Designing a minibinder for an 8-oxo-dGTP diphosphatase

The target is an 8-oxo-dGTP diphosphatase from Acidobacteriota, a type of enzyme that clears away oxidized nucleotides.

Target sequence: MAEHARATSAPRRTSTAENSGLRCGGFTMNRITVVAALIEREGHLLVCQRKRTAIFPLLWEFPGGKVHDGELPEQALVRELAEELDITVCVGPELYRTRHRYPELPEEIELRFFAAHIVSGAPRNLAFEQIAWVRPQDLPAMEFLPADRELIARLAEGRLRTDWKPSSAP

Its site combines hydrophobic and aromatic residues, including Ile55, Phe56, Tyr102 and Pro146, with charged ones such as Lys66 and Arg149. The binder has 65 residues and two helices.

Starting binder: QPLSDEEYERMKRRLERQFEEFMRRYEEHKRRNGDGDDEEFSEELKDARILYAAAMAALRAARRR

Predicted structure:
Amino acid sequence: MAEHARATSAPRRTSTAENSGLRCGGFTMNRITVVAALIEREGHLLVCQRKRTAIFPLLWEFPGGKVHDGELPEQALVRELAEELDITVCVGPELYRTRHRYPELPEEIELRFFAAHIVSGAPRNLAFEQIAWVRPQDLPAMEFLPADRELIARLAEGRLRTDWKPSSAP
Amino acid sequence: QPLSDEEYERMKRRLERQFEEFMRRYEEHKRRNGDGDDEEFSEELKDARILYAAAMAALRAARRR
Repeated sequence: MAEHARATSAPRRTSTAENSGLRCGGFTMNRITVVAALIEREGHLLVCQRKRTAIFPLLWEFPGGKVHDGELPEQALVRELAEELDITVCVGPELYRTRHRYPELPEEIELRFFAAHIVSGAPRNLAFEQIAWVRPQDLPAMEFLPADRELIARLAEGRLRTDWKPSSAP
Repeated sequence: QPLSDEEYERMKRRLERQFEEFMRRYEEHKRRNGDGDDEEFSEELKDARILYAAAMAALRAARRR
């Protein structure tokens, strides 16, 4: 069943760019990397609804956020999930990645989705309008961020192995 | 499935209105606090631009031509 609570995000620290490199010449090409977690438990995926007060209110997404300068993608996921949901995760393989170029914006946006396994805690809603555990086949009936359209289709069709767990977890 | 022209325009207008509303909040905050370095609000602006760019790019890619 869907869980329901309001939460606020903690401030983020700034660190050295992982995903940068202004290029001289005809293009200025910076990359902003956003990571998100695909967490499956008992055949259900953890999904999060954006707050009414946020930009793009009430659309659904997977939990995550920007990779900070000097931070590895896995580090960013662990940090974001602790901040947003009060859980500790092990980060598994990357399952899906997209890149978006939008002419009105100089930065390339890279979205990277990783399998993750909860190793401590139970999700608490600290940052969203609500959170829910949803079967992959039911995801298409929900309104997700447009950038997630293809990912939702792949998940609903069983095309991504989201049931990963670390080898040390029996 | 490709979006119909009507679906595309409806979704596009919704996202545009939401981004315009955010930009009005940003400009209002900037006027009240000057051009000072407000890192928390600046991060929210960066996040909004990222989400907007990704959403608009995805809509454009899904449009039936």

Every structure and binding outcome here comes from computation, and none has been measured. Replacements always refer to the binder, and each variant is built on and compared with the best design so far.

1. Q: After Gly36Leu and Tyr52Val, does predicted binding go down? A: Yes, it goes down. Position 36, in a loop, has no steady target contact either way. Valine in the second helix meets target Phe56 as tyrosine did, though binder Gln18 loses target Pro57. Losing a flexible loop glycine may be costly, but the effects are not separated.

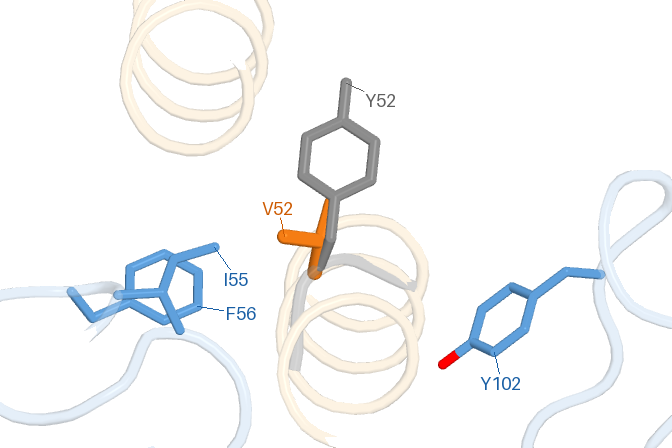
Tyr52Val near target Ile55, Phe56 and Tyr102, with the old side chain gray, the new one orange and target residues blue. The close-ups each come from a single predicted structure, whose polar contacts are dashed; the text goes by what most predictions agree on, which may be fewer bonds.

2. Q: Suppose Glu40Lys and Lys46Leu are swapped in. Is that an upgrade for predicted binding? A: No, more of a wash. Both sit in the second helix, where position 40 stays out of steady contact and Leu46 only grazes target Ile32. Binder Gln18 again loses target Pro57. The starting design stays.

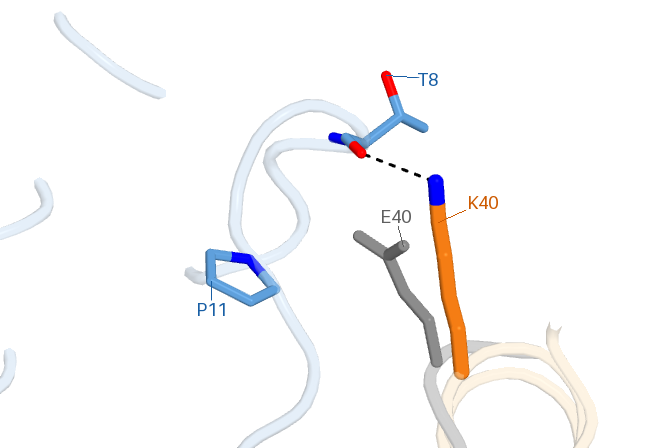
Glu40Lys with target Thr8 and Pro11.

3. Q: Are Phe19Ser and Ala57Arg positive, negative or null for predicted affinity? A: Null, most likely. Serine in the first helix gives up most of phenylalanine's contact with target Ile55. Arginine in the second keeps alanine's contact with target His100, hydrogen-bonds to it and reaches Tyr102. Gain and loss may cancel, and neither replacement is kept.

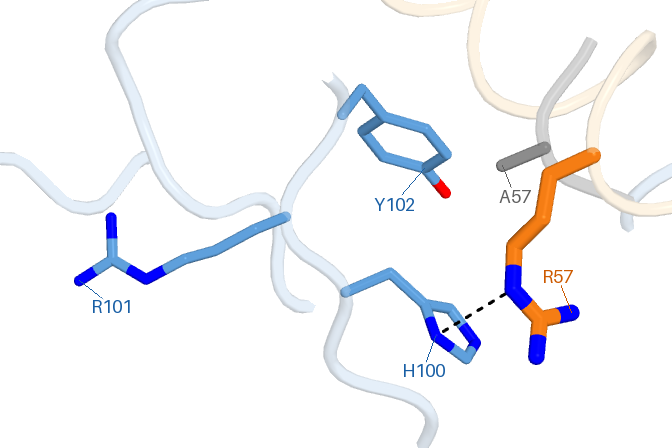
Ala57Arg beside target His100, Arg101 and Tyr102.

4. Q: Would Leu15Ile and Tyr52Val be expected to raise or lower binding? A: Raise it, most likely, and both are carried forward. Ile15, in the first helix, retains contact with target Phe56 and Pro146, and Val52 with Phe56. Binder Gln18 trades target Pro57 for a hydrogen bond to the Phe56 backbone. The branched pair may fit that ring better, and Val52 alone now seems a less likely cause of variant 1's decline.

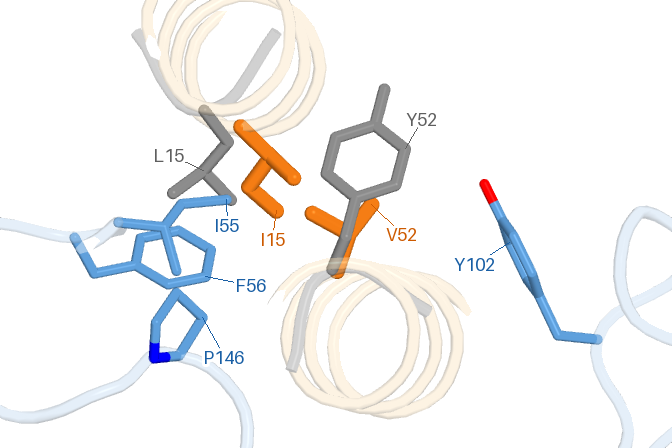
Leu15Ile and Tyr52Val among target Ile55, Phe56, Tyr102 and Pro146.

5. Q: Where does the variant with Arg49Thr and Met56Pro stand in predicted binding? A: Behind the best design so far. Thr49 adds target Tyr102 to arginine's Leu105 contact, while position 56 leaves Tyr102 for Pro146. The binder shifts, and its N-terminus moves from target Arg149 to Pro140 and Ala141. Proline lacks the backbone hydrogen a helix needs, so it plausibly distorts the second helix.

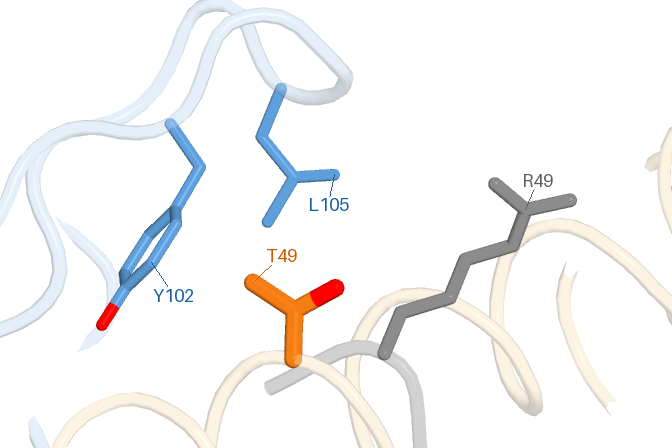
Arg49Thr beside target Tyr102 and Leu105.

6. Q: What consequence do Arg25Tyr and Ala58Leu have for predicted binding? A: It becomes far weaker, and the binder can no longer be placed reliably. Previously, binder Arg25 hydrogen-bonded to the backbone of target Thr53, and binder Ala58 rested against target Ala147. Tyrosine may miss that bond, leucine may crowd a tight spot, or both.

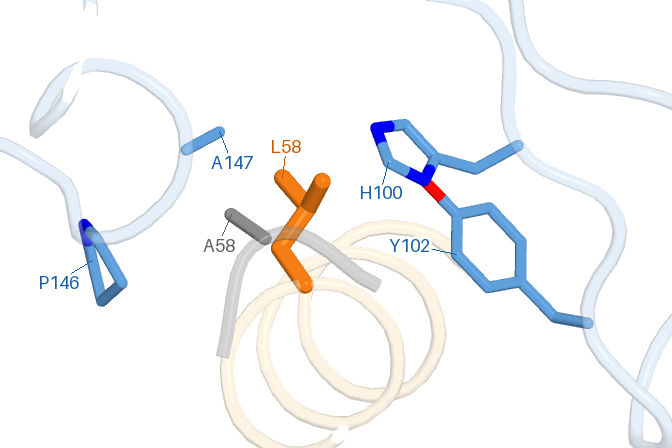
Ala58Leu with target His100, Tyr102, Pro146 and Ala147.

7. Q: With Leu3Ile, Val52Tyr and Arg60Glu, does predicted binding fall? A: Yes, it falls. Ile3 only brushes target Arg149, and binder Gln1 loses its hydrogen bond there. The restored tyrosine lies against target Tyr102 instead of Phe56, and Glu60 drops arginine's light contact with target Arg101 and Tyr102. Any of these could contribute.

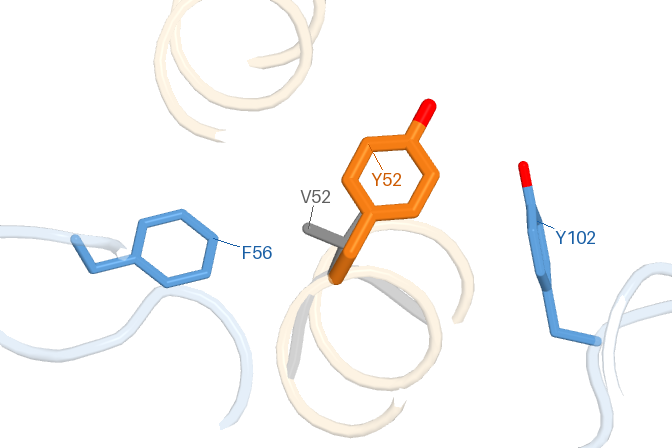
Val52Tyr near target Phe56 and Tyr102, with the old binder laid onto the new pose.

8. Q: Would swapping in Leu3Met, Glu43Leu and Ala54Val upgrade predicted binding? A: No, it is a downgrade. Met3 still meets target Arg149, though binder Gln1's bond to it goes. Val54 fills more space than alanine, against target Ile109, Leu111 and Ala147. Uncharged Leu43, however, forfeits the salt bridge to target Lys66, which may outweigh the added packing.

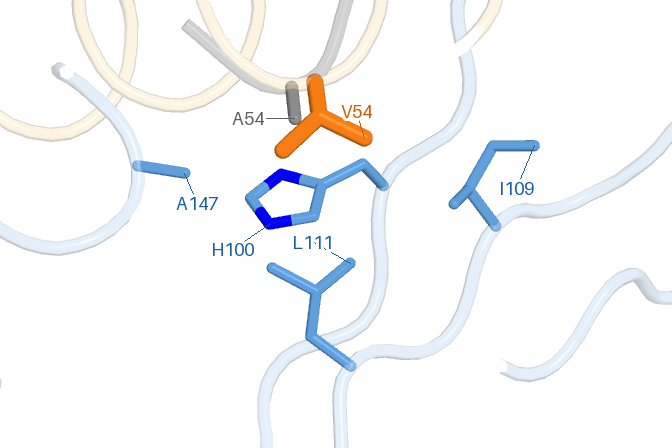
Ala54Val among target His100, Ile109, Leu111 and Ala147.

9. Q: How do Gln18His, Arg49Leu and Ala53Gly rate for predicted affinity: positive, negative or null? A: Positive, most likely, and all three are kept. His18 gives up glutamine's hydrogen bond but lies against target Phe56 and Pro57. Leu49 offers target Leu105 a hydrophobic partner in place of a charged one. Gly53 withdraws from target Tyr102, which binder Val52 now reaches, and binder Lys46 gains a salt bridge to target Glu107. The credit cannot be divided.

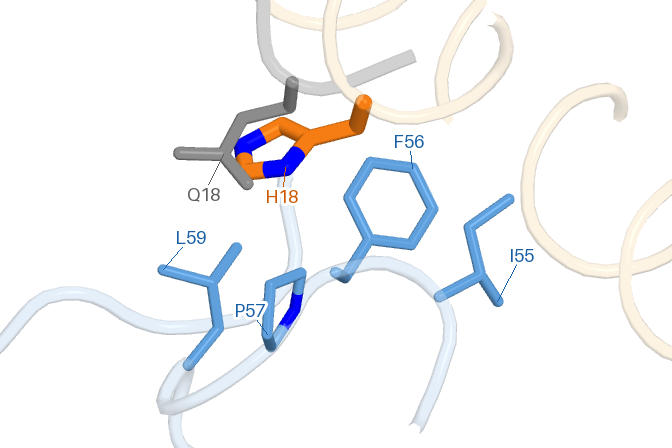
Gln18His beside target Ile55, Phe56, Pro57 and Leu59.

10. Q: Should Gly36Leu and Lys46Phe raise or lower modelled binding? A: Lower it, most likely. Leu36 again finds no steady partner. Phe46 keeps target Leu105 and adds Ile32, but cannot form lysine's salt bridge to Glu107, and the binder shifts. Either the lost charge pair or the less flexible loop could be responsible.

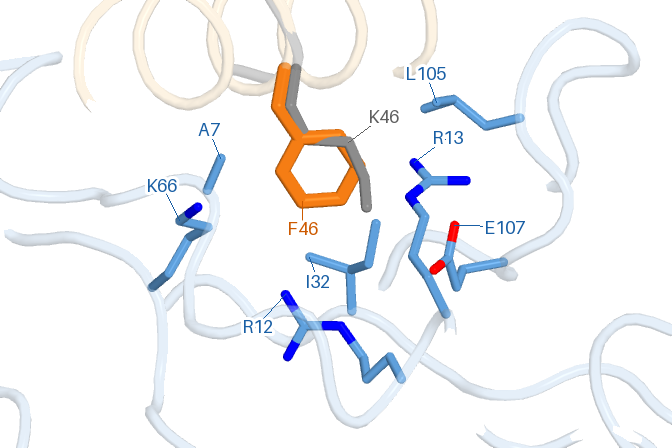
Lys46Phe with target Ile32, Lys66, Leu105 and Glu107 among the residues drawn.

11. Q: Where do Glu43Gln and Ala55Leu leave predicted binding relative to the best design so far? A: Far behind, with no trustworthy placement of the binder. Glutamine removes the charge that paired with target Lys66, and leucine adds bulk where alanine met target Pro146. Variant 8 lost the same salt bridge with less harm, so crowding at binder position 55 is the stronger suspect.

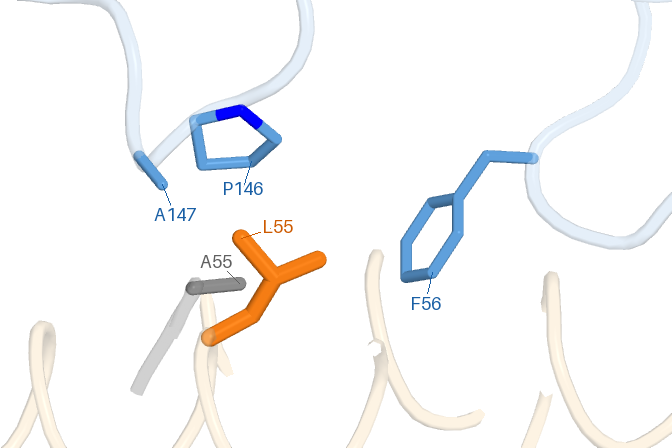
Ala55Leu beside target Phe56, Pro146 and Ala147.

12. Q: What do Gln1Arg and Leu51Phe do to predicted binding? A: It becomes weaker. Arg1 preserves the backbone hydrogen bond to target Arg149. Phe51 extends leucine's contact with target Phe56 to Arg50, Ile55 and Leu145. These richer contacts do not explain the decline, though the ring may fit awkwardly or the two arginines may repel.

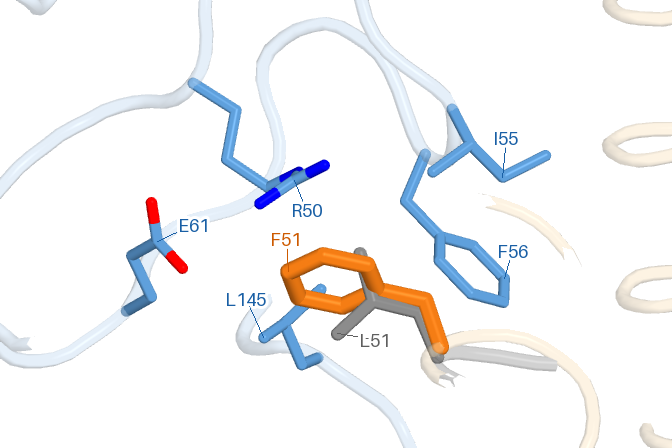
Leu51Phe among target Arg50, Ile55, Phe56, Glu61 and Leu145.

13. Q: After Met11Glu and Ala57Gly, does predicted binding go down? A: No, it goes up instead, and both are carried forward. Position 11, in the first helix, has no steady target contact before or after. Gly57 eases off target His100, binder Ala54 settles against target Leu111, and binder Phe19 loses target Ile55. The second helix may seat better, though the contacts leave the cause open.

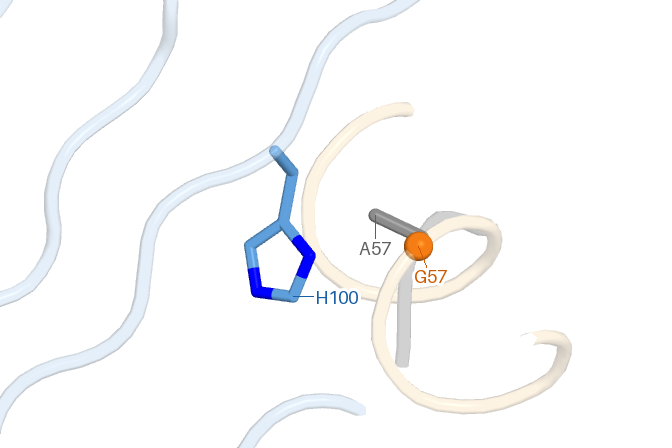
Ala57Gly beside target His100.

14. Q: Suppose Leu3Ile, Ser42Ala and Lys46Phe go in. Is that a predicted upgrade? A: No, a wash, so none is kept. The N-terminus loosens its hold on target Arg149, and position 42 stays out of steady contact. Phe46 again exchanges target Glu107 for Ile32. That trade appears tolerable here, which points more suspicion at Gly36Leu in variant 10.

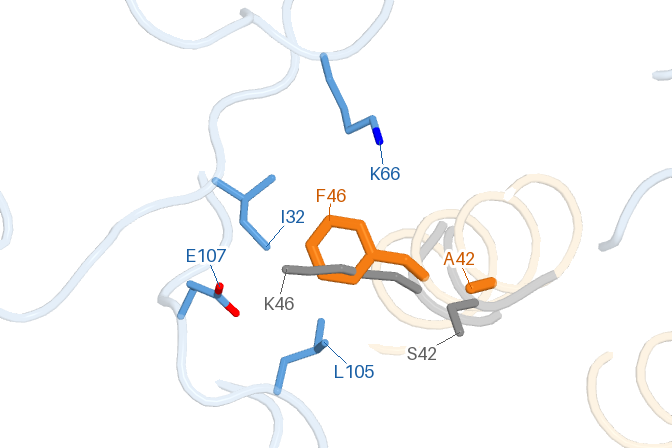
Lys46Phe and Ser42Ala with target Ile32, Lys66, Leu105 and Glu107.

15. Q: Are Lys46Asn and Gly57Asn positive, negative or null for computed affinity? A: Negative, most likely. Asn46 hydrogen-bonds to target Lys66 but abandons both Leu105 and Glu107. Asn57 presses against target His100, while binder Ala54 loses target Leu111 and binder Arg60 loses its bond to the target Arg101 backbone. New contacts elsewhere apparently do not compensate.

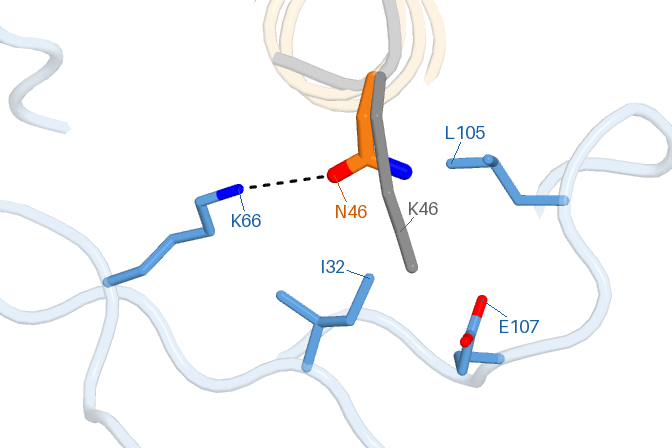
Lys46Asn near target Ile32, Lys66, Leu105 and Glu107.

16. Q: Would Ile50Tyr, Gly57Leu and Ala62Asn be expected to raise or lower binding? A: Lower it greatly, leaving no dependable model of the complex. Binder Ile50 had nestled against target Ile32, while Gly57 and Ala62 only skimmed target His100 and Arg149. All three side chains grow, so crowding is plausible, perhaps especially from the tyrosine ring.

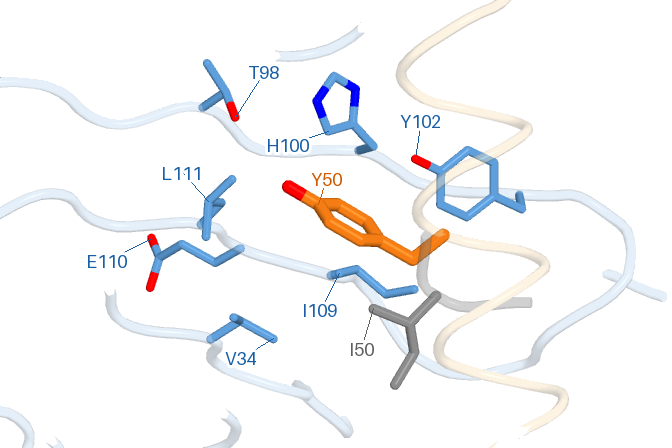
Ile50Tyr with target Val34, His100, Tyr102, Ile109 and Leu111 among the residues drawn.

17. Q: Where does the variant with Gly57Met and Ala62Leu stand in predicted binding? A: Behind the best design so far. Met57 spreads over target His100, Arg101 and Tyr102, and Leu62 leans on Arg149. Yet binder Gln1 and Leu3 lose target Arg149, and binder Ala54 loses target Leu111. The new contacts seem to displace useful old ones.

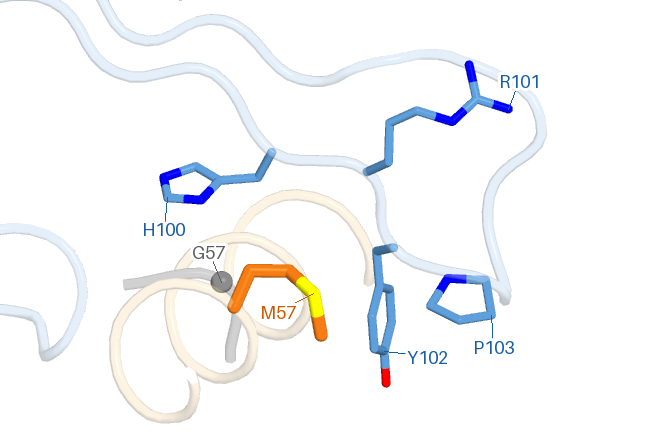
Gly57Met beside target His100, Arg101, Tyr102 and Pro103.

The best design overall is variant 13, carrying Met11Glu, Leu15Ile, Gln18His, Arg49Leu, Tyr52Val, Ala53Gly and Ala57Gly. It is predicted to bind far better than the start, with a confidently modelled interface.

Final binder: QPLSDEEYEREKRRIERHFEEFMRRYEEHKRRNGDGDDEEFSEELKDALILVGAAMGALRAARRR

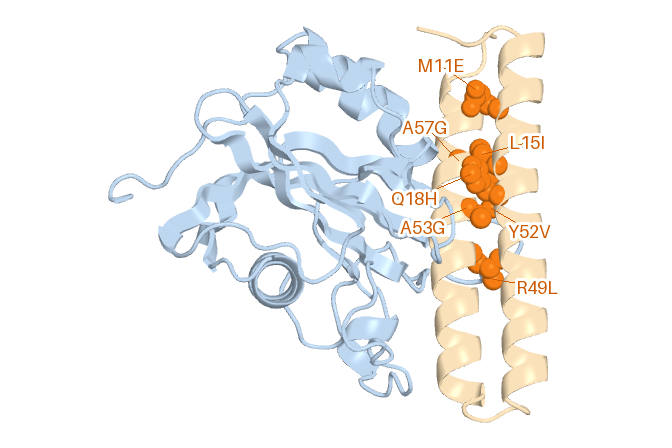
The whole final complex, with the target pale blue, the binder pale orange and side chains that differ from the start as orange spheres.

The predictions favor a closely fitted, largely hydrophobic core. Binder Ile15, His18, Leu51 and Val52 surround target Phe56, and binder Phe22 and Ala48 cover target Ile55. Binder Leu49, Ile50 and Met56 meet target Leu105, Ile32 and Tyr102, respectively.

Around that core, they favor acidic binder residues at 43 and 47 for target Lys66, Arg25 and Arg60 for the target backbone, and an N-terminus resting on target Arg149. Binder Lys46 pairs with target Glu107, although phenylalanine can be tolerated there.

They also favor small side chains along the second helix: alanine at 54, 55 and 58, and glycine at 53 and 57, although Arg57 is tolerated in one variant. They disfavor bulk at 55 and 58, aromatic rings at 50 and 51, proline at 56 and leucine at loop position 36. Each warning rests on replacements made in combination, so the individual causes remain inferences.